# Shaping a minibinder against a Pontibacillus DUF4937 protein

The starting design is an 83-residue minibinder with three helices and a C-terminal loop. It lays its second helix across the strands of its target, a DUF4937 domain-containing protein from Pontibacillus, while the loop reaches a site where target strands and helices meet.

Target sequence: MILKRIKCHVPVNLKESFQEAQTYWSDLSEMDGFSGQFGGWDSSDLETAYIFSFWEDLSSYQKFMRNMHDRFVQNNGQERTYDGIWVTLYHRESPLVIPPFAQLETCSISHKSDLESRYVFSSINNKSHTISLAFDTTPISGEVSIQLEKSWNVERL

Starting binder sequence: MAELLKRFKEIKKEFKKGISLELFEKAGDLHDMVEAAAADLAAEAPKMDKKTYEKEAKALKEILKLIDKVDKKYQKDFKFPGN

Every structure and every judgment about binding here comes from computation, not from experiment.

Along binder helix 2, L21 and F24 rest on target M65 and V87, and E25 hydrogen-bonds to target Y61. Binder G28, D29 and D32 gather around target T88, while binder D32 and E35 form salt bridges with target R5 and K7, respectively. In the binder loop, F80 lies against target D70, V73, Q74 and E79, and the terminal N83 sits in a pocket lined by target I6, W25 and I51.

Each candidate is made from the working design, the highest-ranked sequence so far, and compared with it.

## The helices facing the target strands

The first candidate, E35K, ranks lower than the starting design. The binder glutamate in helix 2 pairs with target K7, whereas lysine brings a like charge and finds no lasting partner. Binder D32 picks up a salt bridge to target K7, but apparently this does not make up for the loss.

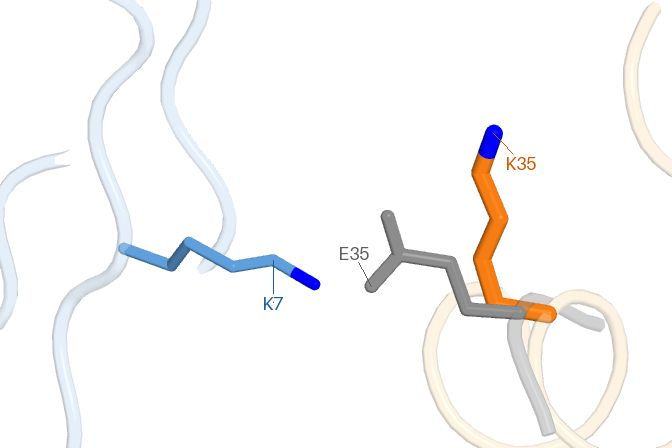
E35K beside target K7, with the old side chain in gray, the new one in orange and the target residue in blue. The close-ups each come from a single predicted structure, whose polar contacts are dashed; the discussion ignores those that don't recur across predictions.

With E35P, predicted affinity decreases. The salt bridge to target K7 disappears again, although binder H31 now leans on that lysine and binder F24 reaches target I85. Proline can also strain a helix, but the simplest reading of both substitutions is that the acid at position 35 is useful.

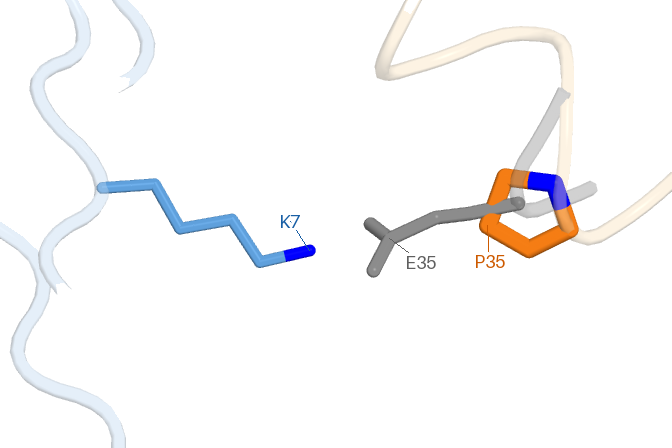
E35P and target K7.

The combination E3T/L21M/D32Y weakens the modelled interaction. Binder D32 bridges to target R5 and hydrogen-bonds to target T88 and Y90; tyrosine instead lies against target H111, H129 and T130, and the binder shifts position. Methionine at binder position 21 loses the contact with target M65, and threonine at position 3 holds nothing steadily. Replacing a well-connected acid with a bulky ring is a plausible cost, though the mutations cannot be judged separately.

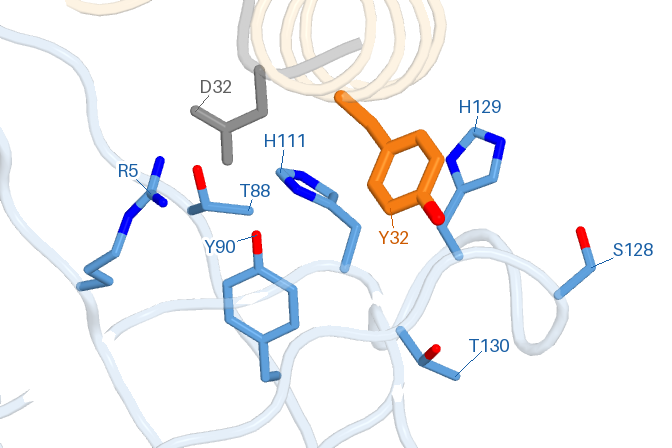
D32Y among target R5, T88, Y90, H111, S128, H129 and T130.

R7F, in helix 1, increases predicted affinity. The arginine both touches and hydrogen-bonds to target N126, while phenylalanine keeps only the nonbonded contact. These contacts do not explain the gain. R7F is carried forward into the working design.

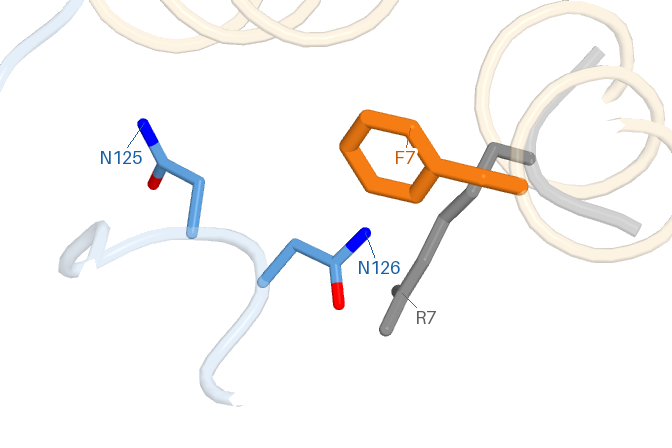
R7F next to target N125 and N126.

## The C-terminal loop and the acids of helix 2

The candidate F7E/P81Y/N83F ranks below the working design. Binder position 7 lets go of target N126. Binder P81, which rests on target I85 and makes a backbone hydrogen bond with target Y82, gives way to a tyrosine facing target D70, V73 and Q74. Phenylalanine at the binder terminus reaches more of the pocket, including target C8 and F18, but binder F80 loses its hold on target V73 and Q74. The new rings may disturb how the loop sits.

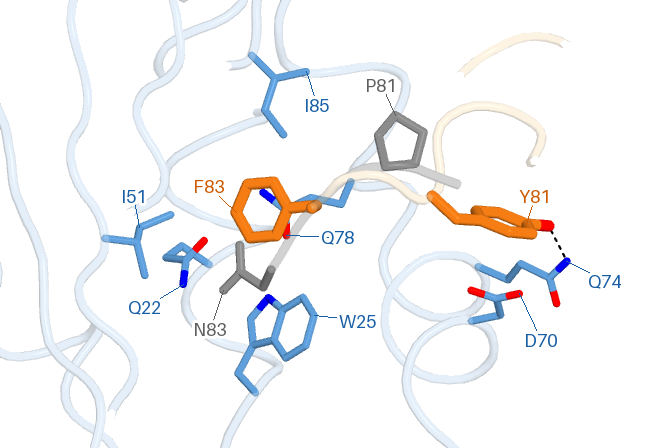
N83F and P81Y with target Q22, W25, I51, D70, Q74, Q78 and I85.

With D29E/F78G/F80K, the modelled interaction gets much stronger. In helix 2, the longer E29 keeps the aspartate's contacts with target T88 and S123 and adds hydrogen bonds to target N125 and H129. In the loop, K80 covers the same surface as phenylalanine while adding a salt bridge to target E79 and a backbone hydrogen bond to target D70. Lysine suits such a patch, offering a hydrocarbon stem and a positive tip. Binder position 78 only grazes target D70 before and after. The gain belongs to the set, and all three mutations join the working design.

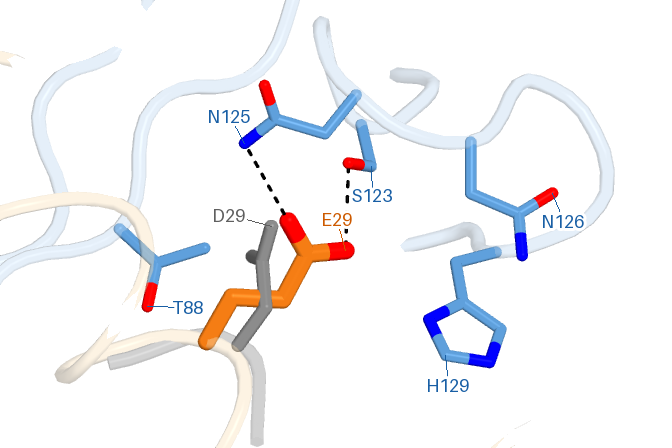
D29E with target T88, S123, N125, N126 and H129.

Predicted affinity decreases sharply for E35N/G82H/N83F. In the working design, binder E35 pairs with target K7, binder G82 makes a backbone hydrogen bond to target K4, and binder N83 now hydrogen-bonds to target Q22 and Q78. The candidate cannot be placed reliably on the target, so there are no new contacts to interpret.

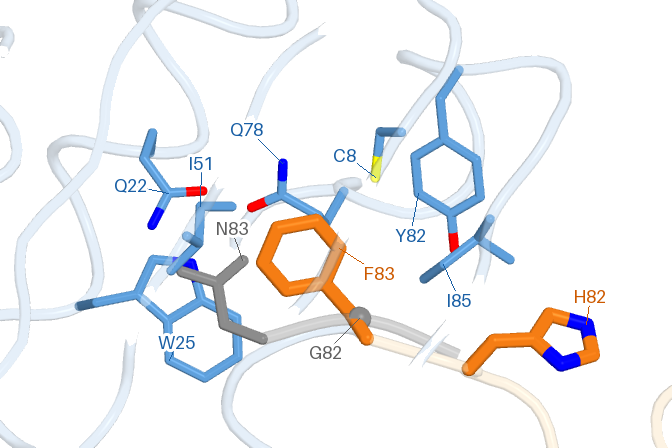
N83F and G82H with target C8, Q22, W25, I51, Q78, Y82 and I85.

E22M/K79R/N83D ranks far lower. Binder positions 22 and 79 have little contact with the target in either version. Aspartate at position 83 gains a salt bridge to target K4 but loses the asparagine's hydrogen bonds to target Q78, and binder P81 and G82 lose their backbone bonds to target Y82 and K4. Although similar in size to the amide, the acid may pull the terminus into a less favorable arrangement.

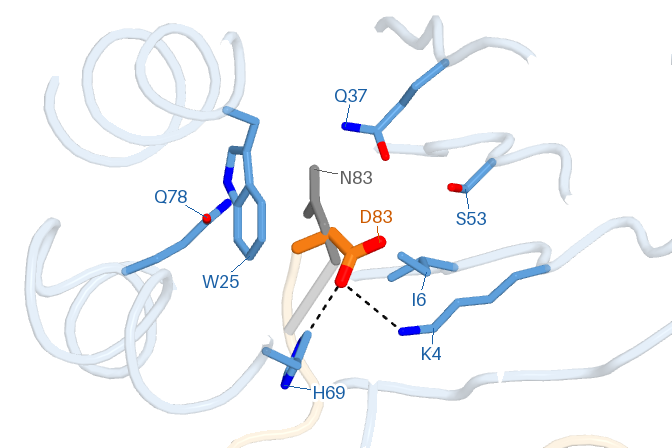
N83D among target K4, I6, W25, Q37, S53, H69 and Q78.

N83L on its own makes the modelled interaction much weaker. Leucine fits against target I6, C8, W25, I51 and their neighbors, but its side chain cannot reproduce the hydrogen bonds to target Q22 and Q78. Further back along the loop, binder K80 loses its backbone bond to target D70 and its contact with target Q74. This isolated mutation suggests that the pocket, despite its hydrophobic lining, has polar groups that need a partner.

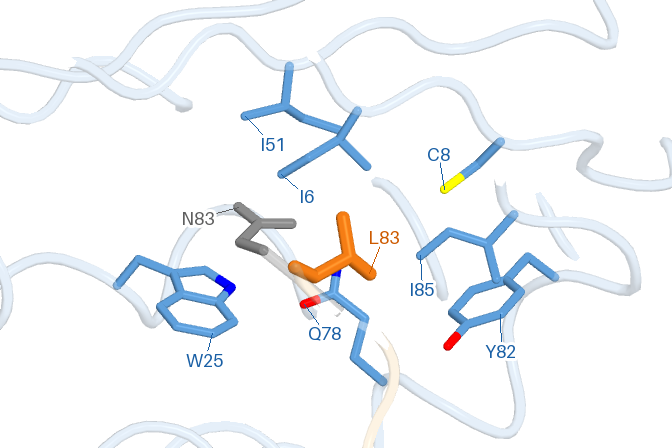
N83L surrounded by target I6, C8, W25, I51, Q78, Y82 and I85.

## Helix 3 and the adjoining loop

Q75K leaves predicted affinity essentially unchanged. Neither glutamine nor lysine at this helix 3 position makes a persistent contact with the target, so the added charge probably has little to act on. The working design keeps Q75.

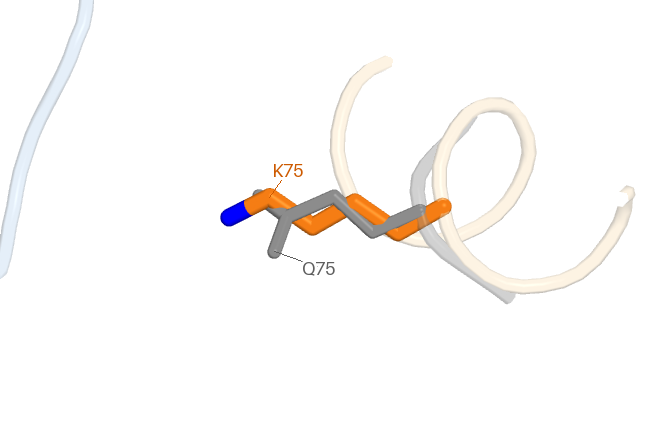
Q75K, with no target residue near enough to be drawn.

For E35Y/K79M/N83R, the ranking falls a long way. Tyrosine at binder position 35 gives up the salt bridge to target K7, and methionine at position 79 loses a marginal contact with target D70. Arginine at the terminus still hydrogen-bonds to target Q22, but no longer to Q78, and the loop's backbone bonds to target D70 and Y82 are lost. Both the helix and the loop may contribute to the decline.

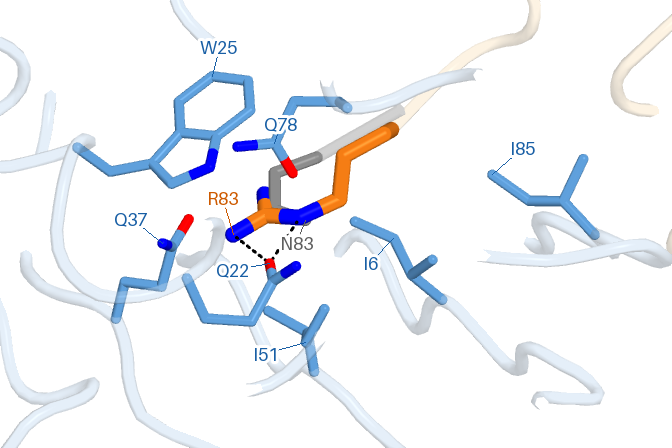
N83R with target I6, Q22, W25, Q37, I51, Q78 and I85.

The K80R candidate ranks about level with the working design. Arginine reproduces the lysine's contacts, lying along target D70, V73 and Q74 and forming the salt bridge with target E79. A long, positively charged side chain of either kind seems to serve, and K80 stays.

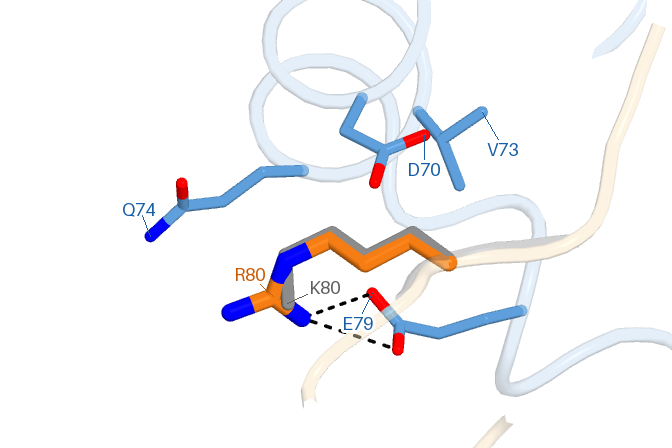
K80R against target D70, V73, Q74 and E79.

## The center of helix 2 and the loop contacts

Predicted affinity increases with D32E/D71I/K79R. Binder E32 preserves the salt bridge to target R5 and the hydrogen bond to target T88, and with its extra methylene it also bonds to target Y90 and H111. Where binder K79 only brushes target D70, arginine forms a salt bridge with it and hydrogen-bonds to the backbone of target M65. Binder position 71 remains at the fringe of target I85 and W86. The new polar contacts are likely contributors, though no mutation is tested alone. All three are carried forward.

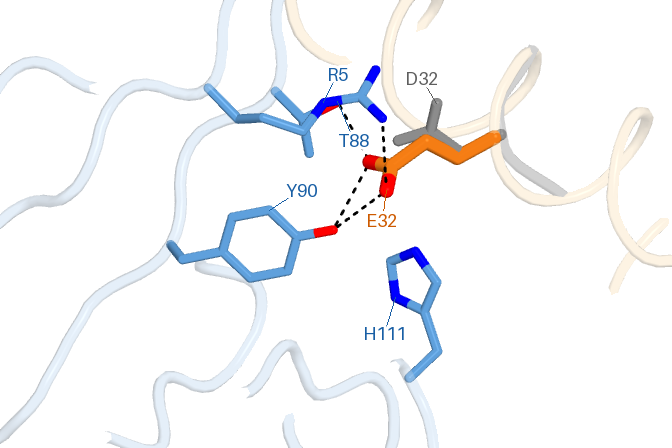
D32E with target R5, T88, Y90 and H111.

H31N/I71R/N83F greatly weakens the modelled interaction. Binder position 31 still rests on target W86, and binder R71 adds a hydrogen bond to the backbone of target I85. Phenylalanine at the terminus touches much of the pocket but forfeits the hydrogen bonds to target Q22 and Q78, while binder R79 loses its links to target M65 and D70. The pattern resembles N83L, with broader hydrophobic contact at the tip and lost polar contacts earlier in the loop.

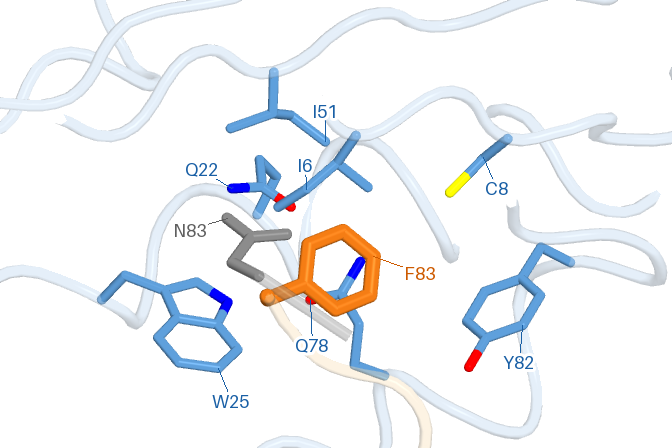
N83F among target I6, C8, Q22, W25, I51, Q78 and Y82.

The candidate carrying E29K/R79Y/K80N ranks lower. Lysine at binder position 29 keeps a hydrogen bond to target H129 but not those to target S123 and N125, and nearby binder E32 loses its bond to target T88. In the loop, Y79 has no stable partner and N80 no longer reaches target E79, so neither residue forms a salt bridge. The cost could come from the charge reversal in the helix, the neutralized loop positions, or both.

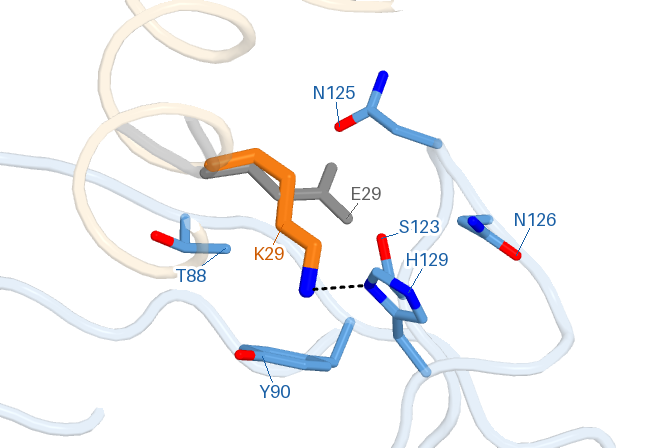
E29K with target T88, Y90, S123, N125, N126 and H129.

With E29Q, the modelled interaction holds steady. Glutamine stays against target T88, keeps the hydrogen bond to target S123 and touches target N126, while the bonds to target T88, N125 and H129 disappear. Neither those bonds nor the negative charge therefore appears essential, a reminder that a visible contact need not be an important one. The working design retains E29.

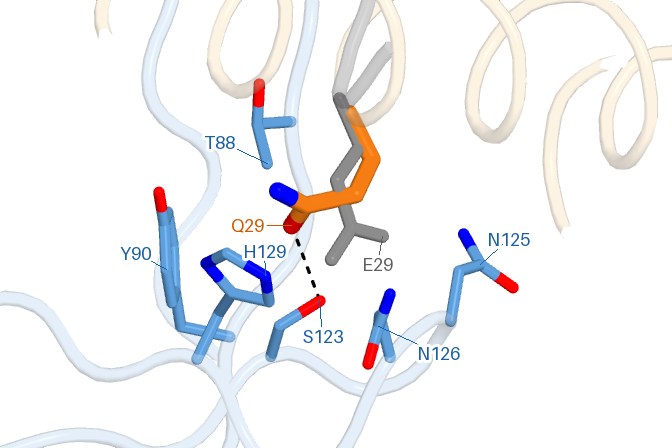
E29Q with target T88, Y90, S123, N125, N126 and H129.

E25Q/E32D/N83W brings a large decrease in predicted affinity. Binder Q25 maintains the hydrogen bond to target Y61, and binder D32 keeps the salt bridge to target R5 but no longer hydrogen-bonds to target H111. Tryptophan spreads across the terminal pocket and bonds to target Q22, though not to Q78. Meanwhile, binder R79 and K80 lose their polar links to target D70. As with the other replacements of binder N83, a poorly seated loop is a reasonable inference.

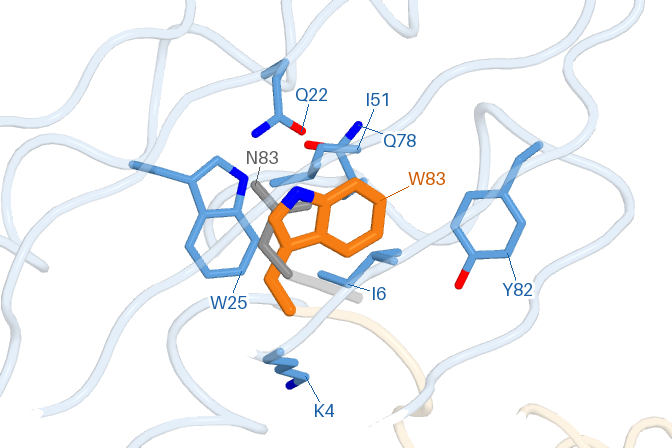
N83W among target K4, I6, Q22, W25, I51, Q78 and Y82.

## The interface as a whole

The best design overall is the working design reached with D32E/D71I/K79R. It carries R7F/D29E/D32E/D71I/F78G/K79R/F80K, ranks far higher than the starting design and has a confidently predicted interface.

Final binder sequence: MAELLKFFKEIKKEFKKGISLELFEKAGELHEMVEAAAADLAAEAPKMDKKTYEKEAKALKEILKLIDKVIKKYQKDGRKPGN

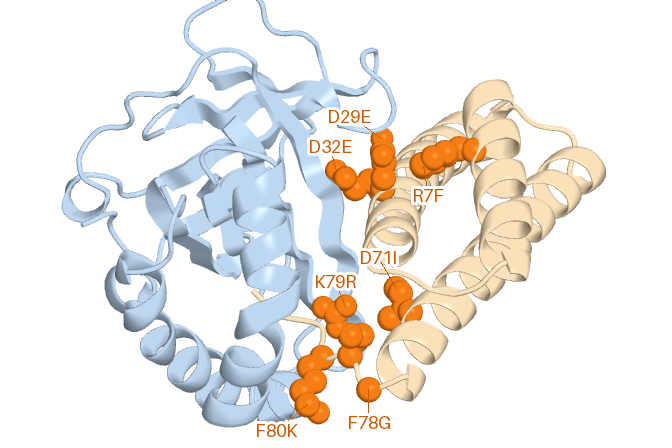
The final complex, with the target in pale blue, the binder in pale orange and the side chains that differ from the start as orange spheres.

Along binder helix 2, the predictions favor acids facing the target's basic strand residues: glutamate at position 32 for target R5 and its polar neighbors, and glutamate at 35 for target K7. Binder position 29 accepts glutamate or glutamine, both of which reach target T88 and S123. Binder L21, F24, E25 and H31 supply further contacts, although their individual worth is untested. In helix 1, phenylalanine is preferred to arginine at position 7, for reasons the contacts leave open.

In the binder loop, the predictions favor long, basic side chains facing target D70 and E79, with arginine at position 79 and lysine or arginine at 80. Binder P81 and G82 provide backbone hydrogen bonds leading to N83, whose small, neutral amide meets target Q22 and Q78. Every candidate that replaces this asparagine ranks lower, although only leucine is tested alone.

The changes to avoid, on these predictions, are removing the acid at binder position 35 and putting a hydrophobic, aromatic or charged residue at 83. Combined mutations also argue, less directly, against a bulky ring at 32, a positive charge at 29 and the loss of the basic pair at 79 and 80.